A Minibinder Against a PhzF Family Protein

The starting design was a 68-residue minibinder, modelled with a helix and a strand lying against a PhzF family phenazine biosynthesis protein from Pseudomonadota.

Target sequence: VQECGAGLVQIRQEHGRLAFAAPPMLRFGAPTADELDAALRMLGITADEVQAASWIDNGPGWLGIRLASAEQVLALNPARQWPTRMDVGVVGPYARGVGGASPAACEVRAFFSDHQGAIVEDPVTGSLNASLAQWLFATGVMDSDYVAAQGRCLGRDGRIFLTRDGTGQVWVGGTARTHVEGALSGL

Starting binder sequence: PSEYDVLLLALMYMDEPPSEPVWRIVDADDGERYAVVMVPDDDPDEFTVTIYREDGSLFAELEVEVVN

Co-folded model of the target and the binder:
């Protein structure tokens, strides 16, 4: 057992990419009606569009909301400001896979509050996709490994690969374009 | 943002664990850049990931174990 204050993370290689083990959820379960209503008002949608909602917090405090379709997710136009902290993840399925060689089964969008109360969208969110997968696998909404697409509304093409191994552990991998990289020498 | 958000972004461009010290700049959606430094341990199945905010402050330090 390591004594340092750093987190311990397992990774594995799969199909030419690396994936990390999804951390355990700290909070899960139905939100209150008031909690859900606040999130829906921030998102600008009504309860009749919601298939399911749950806390899926693995640290950031994600509230997960499942919509009926990826198209509904893509159509979201959230409030630009909100008076209370929001960390809301939204997922919706594609009727058919989208995206060439690694077709996505669902679309994911992540909205969170910055320090000034502005609602910001994250183009690729590892923590959210980890807890979404745990939730979707646990409830049987997903019964096999899947690919999530994220970031389309921000001009990105994020692909997140979600797998569940024989022990039930969820693994999170992905692909995207590199902005800047380098190797350290003499470290 | 969570350290897992930054980690995913750094790992997305890698085929295998680092065999030598490397760094990456990662643009997170909170409007901040992170420097991700990965340094192999003496154990080939372990490395340390240190994540710095743009101002140089420590955001997170992770000990990573490669599993099969």
């Amino acid at each position: 057992v390591q004594e340092c204050g750093a987190g311990l993370v397992q990774i594995r290689q799969e199909h030419g990419r690396l994936a990390f083990a999804a951390p355990p959820m700290l909070r899960f379960g139905a939100p209150t009606a008031d909690e859900l209503d606040a999130a829906l008002r921030m998102l600008g949608i009504t309860a009749d569009e919601v298939q399911a909602a749950s806390w899926i917090d693995n640290g950031p405090g994600w509230l997960g909301i499942r919509l009926a379709s990826a198209e509904q997710v893509l159509a979201l136009n959230p409030a630009r400001q909100w008076p209370t902290r929001m960390d809301v993840g939204v997922v919706g399925p594609y009727a058919r896979g989208v995206g060439g060689a690694s077709p996505a089964a669902c679309e994911v969008r992540a909205f969170f509050s910055d320090h000034q109360g502005a609602i910001v969208e994250d183009p690729v969110t590892g923590s959210l996709n980890a807890s979404l997968a745990q939730w979707l696998f646990a409830t049987g909404v997903m019964d096999s490994d899947y690919v999530a697409a994220q970031g389309r509304c921000l001009g990105r093409d994020g692909r997140i690969f979600l797998t569940r191994d024989g022990t039930g552990q969820v693994w999170v991998g992905g692909t995207a374009r590199t902005h800047v990289e380098g190797a350290l020498s003499g470290l | 943002p969570s350290e897992y958000d930054v980690l995913l972004l750094a790992l997305m461009y890698m085929d295998e664990p680092p065999s030598e010290p490397v760094w990456r700049i990662v643009d997170a959606d909170d409007g901040e850049r992170y420097a991700v430094v990965m340094v192999p341990d003496d154990d080939p199945d372990e490395f340390t990931v240190t994540i710095y905010r743009e101002d140089g402050s420590l955001f997170a330090e992770l000990e990573v174990e490669v599993v099969n």

The binder's helix laid Y4, L7, L8, L11 and M12 on a largely nonpolar target surface that included L18, F20, V124 and V172. Its fourth strand formed backbone hydrogen bonds with target G7, V9 and I11, while its first strand ran along target V180 and G182. All structures were computed, and calculation rather than measurement decided whether a replacement strengthened, weakened or maintained binding. Every replacement was made in the binder, on the best design so far.

The replacement L11->N gave weaker predicted binding. The leucine had rested against target L18, and with asparagine the binder could not be placed reliably. A polar amide probably suited this nonpolar surface poorly, since it would give up water without finding good hydrogen-bond partners.

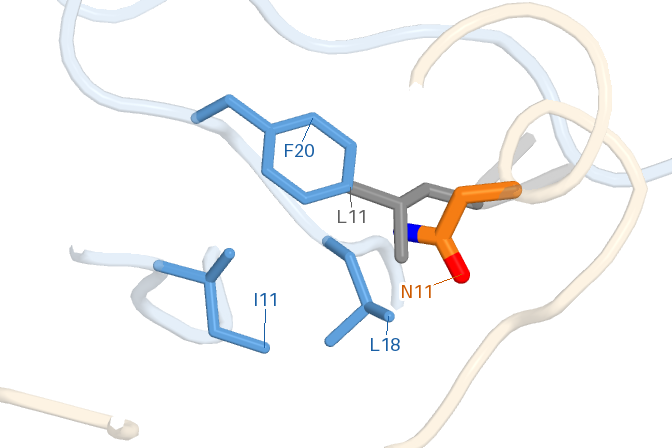
L11->N is shown near target I11, L18 and F20, with the old side chain gray, the new one orange and the target's residues blue. In every panel, a dashed line is a polar contact in that particular model; the text counts only contacts that most of the models share.

The design Y4->R + M12->F + D30->E + E61->Q was disfavored by the calculation. Arginine kept the tyrosine's contacts with target F20 and P23 but lost V9 and S127, while phenylalanine met the same residues as methionine had. Binder position 30 let go of target F112, and position 61 lost its backbone bond to target G7. These losses may have added up, but no single replacement could be blamed.

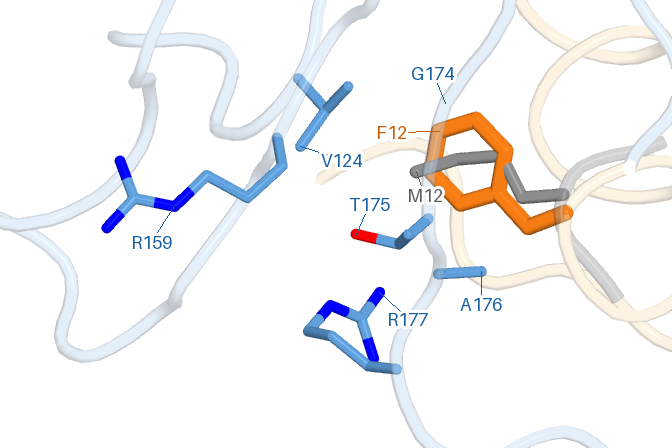
M12->F is shown with target V124, G174, T175 and A176.

With P17->N + P21->I + R24->I + L62->F, predicted binding was weaker. Asparagine only grazed target L18, where proline had made firm contact. Position 21 lost its hold on target L184, and removing the binder's R24 ended a salt bridge with target E181. Phenylalanine preserved the contact with target V9, so the design had given up interactions without evident compensation.

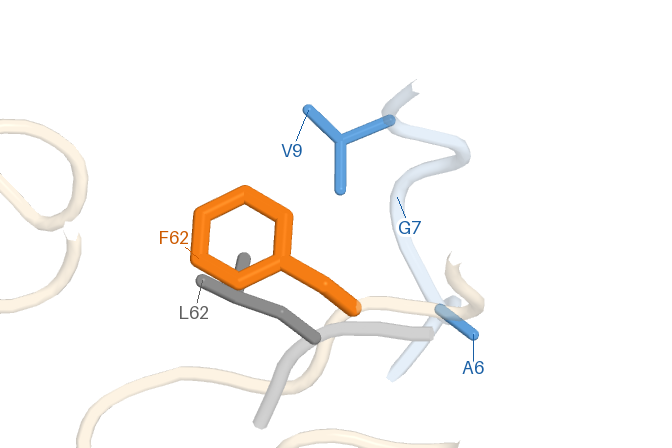
L62->F is shown beside target A6, G7 and V9.

The calculation disfavored V64->F. Both side chains lay against target V9 and I11, but with phenylalanine the binder's L62 lost target V9 and its E63 lost a backbone bond to target G7. The ring was probably too bulky to fit there without disturbing the paired strands.

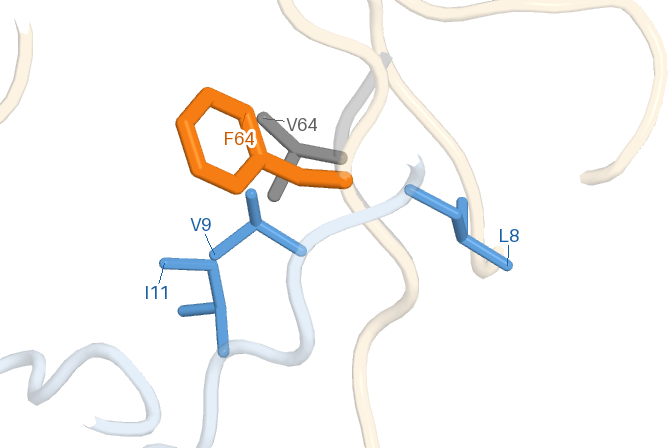
V64->F is shown with target L8, V9 and I11.

Predicted binding was weaker for Y13->D + P17->N. The tyrosine had covered target A176, R177 and T178 and hydrogen-bonded to the backbone of R177, whereas the short aspartate only brushed G174 to A176. Asparagine again made little contact with target L18. Both replacements plausibly cost buried surface, despite new contacts from the binder's first strand to target L187.

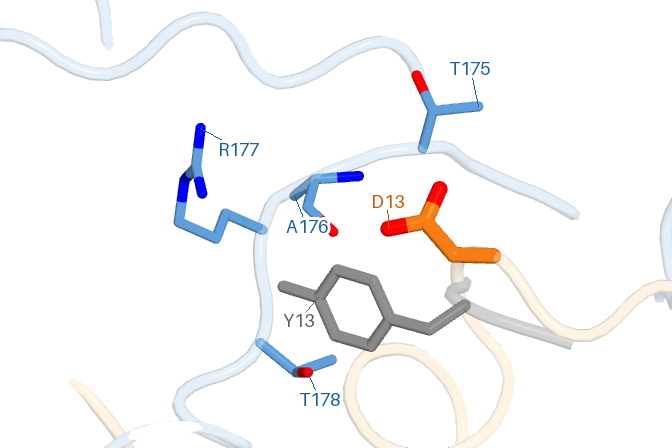
Y13->D is shown near target T175, A176, R177 and T178.

The combination Y4->F + D27->Y + L62->D + E65->D was disfavored by the calculation. Phenylalanine reached further across the target, adding contacts that included A130 and V172, and position 65 kept its backbone bonds. However, position 27 lost a hydrogen bond to target H179, position 62 put a charge against nonpolar target V9, and binder E63 came unpaired from target G7. Any benefit from the phenylalanine may have been outweighed.

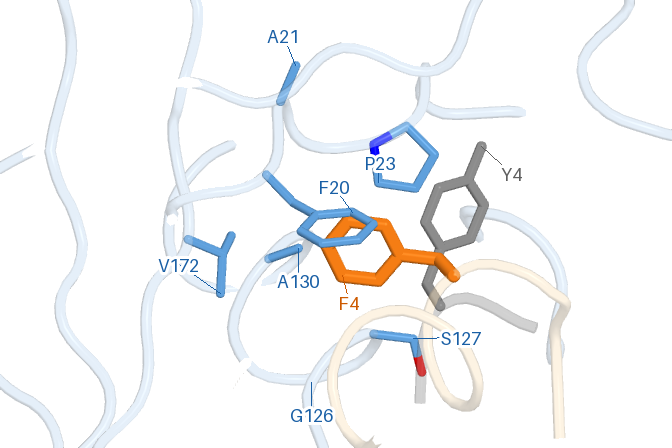
Y4->F is shown among target F20, P23, G126, S127, A130 and V172.

The replacement D29->A made predicted binding much stronger. The aspartate had touched target P123 while holding its negative charge close to target D122. Alanine instead settled against target F112 and D122. Relief of charge repulsion was the likely cause, perhaps helped by the small methyl group's ability to sit close to the surface. This became the best design so far.

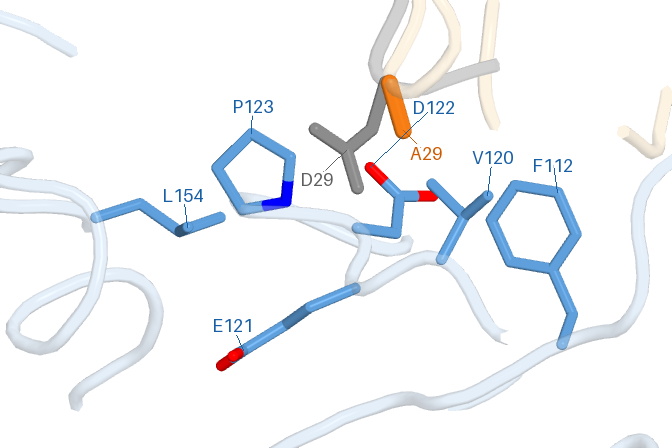
D29->A is shown with target F112, D122 and P123.

The design M12->R + E32->D was strongly disfavored by the calculation. Methionine had lain across target V124 and G174 to A176, but arginine made only glancing contact there, and binder L7, L8 and L11 each lost a contact too. Position 32 had no consistent partner in either form. The likelier culprit was therefore arginine, whose charged tip may have unseated the helix from its nonpolar bed.

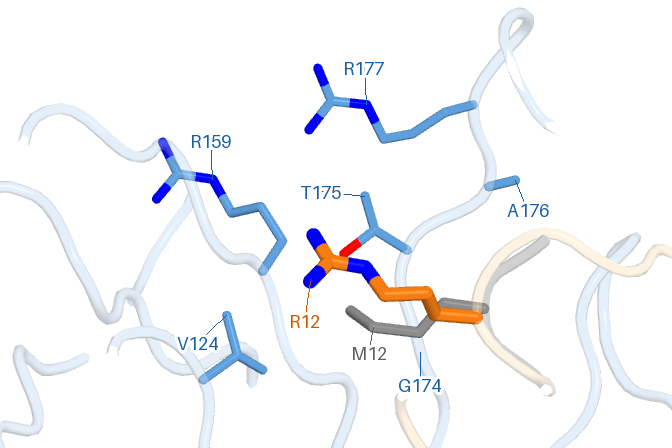
M12->R is shown near target V124, G174, T175, A176 and R177.

For V22->D + E63->H, predicted binding was stronger. Position 22 made no lasting contact before or after, and histidine kept the backbone bonds to target G7 and V9 while giving up a contact with target L8. Elsewhere, binder L11 gained target F20 and binder E65 formed a hydrogen bond to target Q10. The benefit may have been indirect and could not be assigned to either replacement. Both were carried forward.

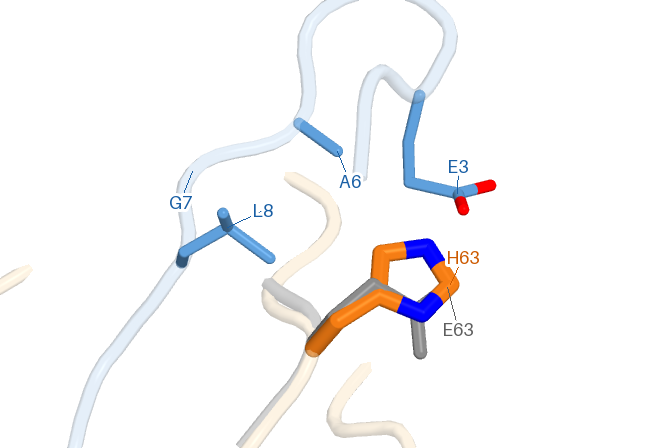
E63->H is shown beside target E3, A6, G7 and L8.

The pair D15->E + E61->R left predicted binding essentially unchanged. Glutamate retained the backbone bond to target Q13 but lacked the salt bridge that aspartate was then making with target R177. Position 61 stayed paired with target G7 despite its reversed charge, as might be expected of a main-chain interaction. Neither replacement was kept.

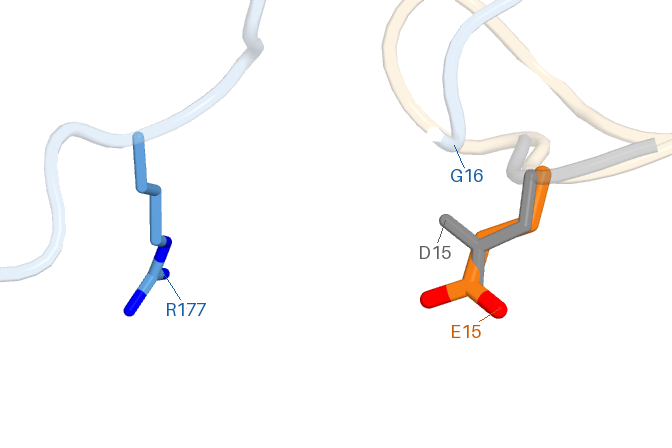
D15->E is shown with target G16 and R177.

The calculation disfavored Y13->L + E16->Q + A29->K + V64->L. Position 13 lost target A176, and position 16 remained marginal. Lysine touched target F112 and D122 as alanine had, without forming a salt bridge. Leucine at 64 added target V9, but binder F47 lost target I11, and binder E61 and L62 lost target G7. This recalled the strand disturbance seen with phenylalanine, although the effects could not be separated.

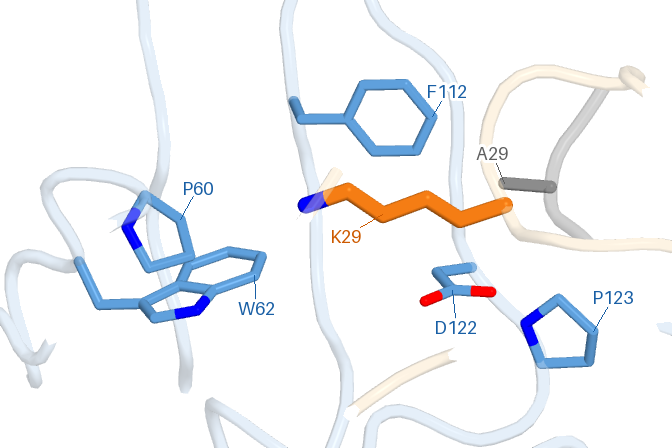
A29->K is shown near target F112, D122 and P123.

Predicted binding was much weaker with L62->N + V64->F. Asparagine retained target V9 but lost G7, and phenylalanine touched target V9 as well as I11. Binder E61 lost its backbone bond, and binder Y4 and Y13 also shed contacts. A polar group on the strand's nonpolar face probably compounded the crowding caused by the ring.

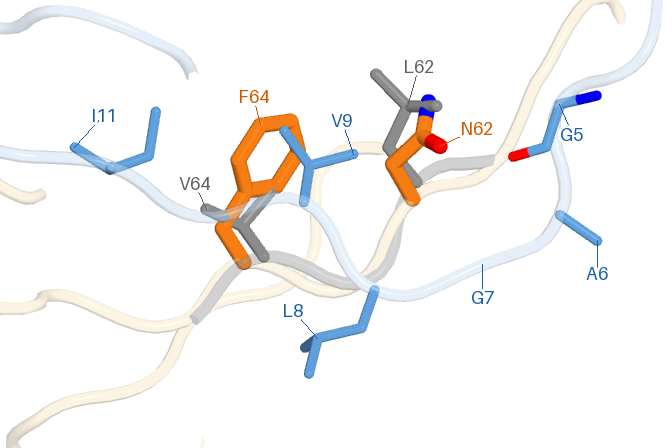
L62->N + V64->F is shown along target G7, L8, V9 and I11.

The design Y4->M + L11->Y + P17->F + E65->D was heavily disfavored by the calculation. The original residues had engaged target V9, Q10, L18 and F20, among others, but the altered binder had no dependable placement, so its contacts could not be read. Losing the ring at position 4 while enlarging positions 11 and 17 may have spoiled the fit.

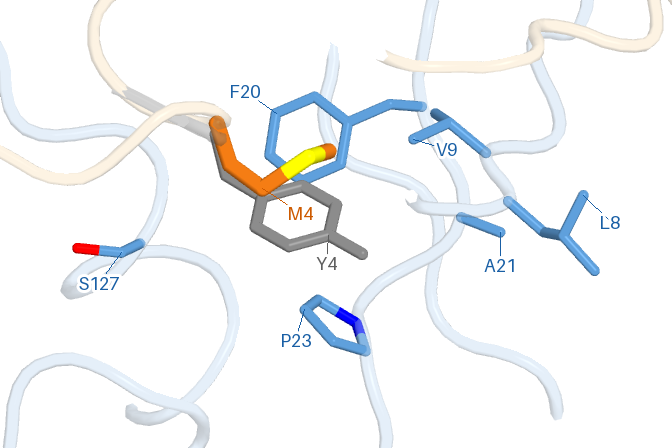
Y4->M is shown with target V9, F20, P23 and S127.

The calculation favored A35->V + I51->M + V64->I + E65->Q. Positions 35 and 51 had no stable contact with the target, so any effect from them probably came through the binder's own fold. Isoleucine reached target V9 as well as I11. Glutamine preserved the backbone bonds and the hydrogen bond to target Q10 while removing a charge. All four were carried into the new best design so far.

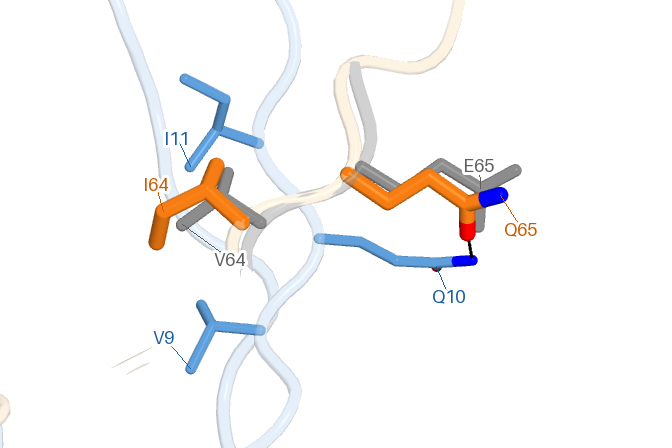
E65->Q + V64->I is shown against target V9, Q10 and I11.

With I64->V, predicted binding was about the same. Valine kept target I11 and gave up V9, so that extra contact apparently mattered little. The preceding gain therefore probably came from among the other three replacements, which were never separated. Isoleucine was retained.

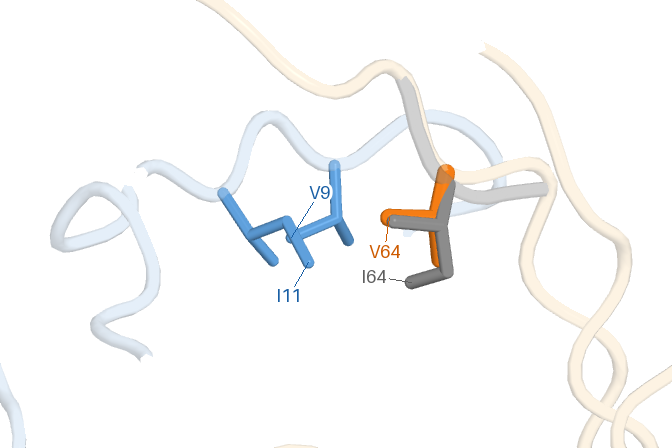
I64->V is shown with target V9 and I11.

The best design overall thus carried V22->D + D29->A + A35->V + I51->M + E63->H + V64->I + E65->Q. Its interface was modelled with confidence, and its predicted binding was much stronger than at the start, although the early contacts with target R177 to L184 were no longer among its steady interactions.

Final binder sequence: PSEYDVLLLALMYMDEPPSEPDWRIVDAADGERYVVVMVPDDDPDEFTVTMYREDGSLFAELHIQVVN

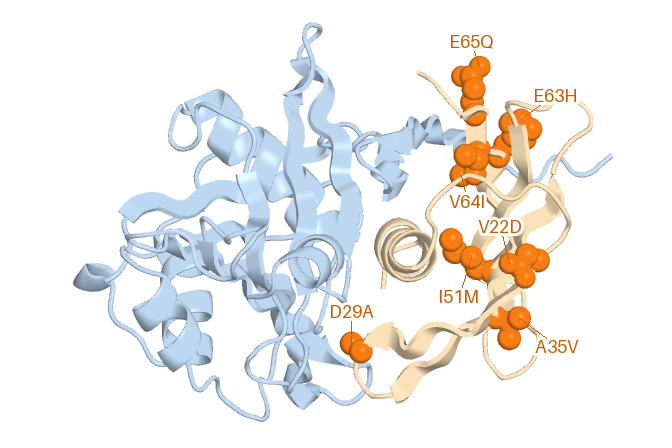
The whole final complex is shown with the target pale blue, the binder pale orange and the side chains that differ from the start as orange spheres.

The predictions favored a binder with a nonpolar helix face: leucines at 7, 8 and 11 over the target surface around F20, methionine at 12 beside target V124, and tyrosines at 4 and 13. Asparagine at 11 was disfavored alone, and arginine at 12 was disfavored in combination. Binder D5 kept its hydrogen bonds to target G126 and S127 in the final model despite lying near target D122, but at position 29 the calculation clearly preferred small, neutral alanine to another negative charge.

The predictions also favored intact backbone pairing between binder positions 61, 63, 65 and 67 and target G7, V9 and I11. Positions 61, 63 and 65 accepted different polar side chains, whereas the nonpolar face was best served by leucine at 62 and valine or isoleucine at 64. The features to avoid, by these calculations, were an aromatic ring at 64, aspartate at 29, and polar or charged groups on the surfaces that the helix and strand buried.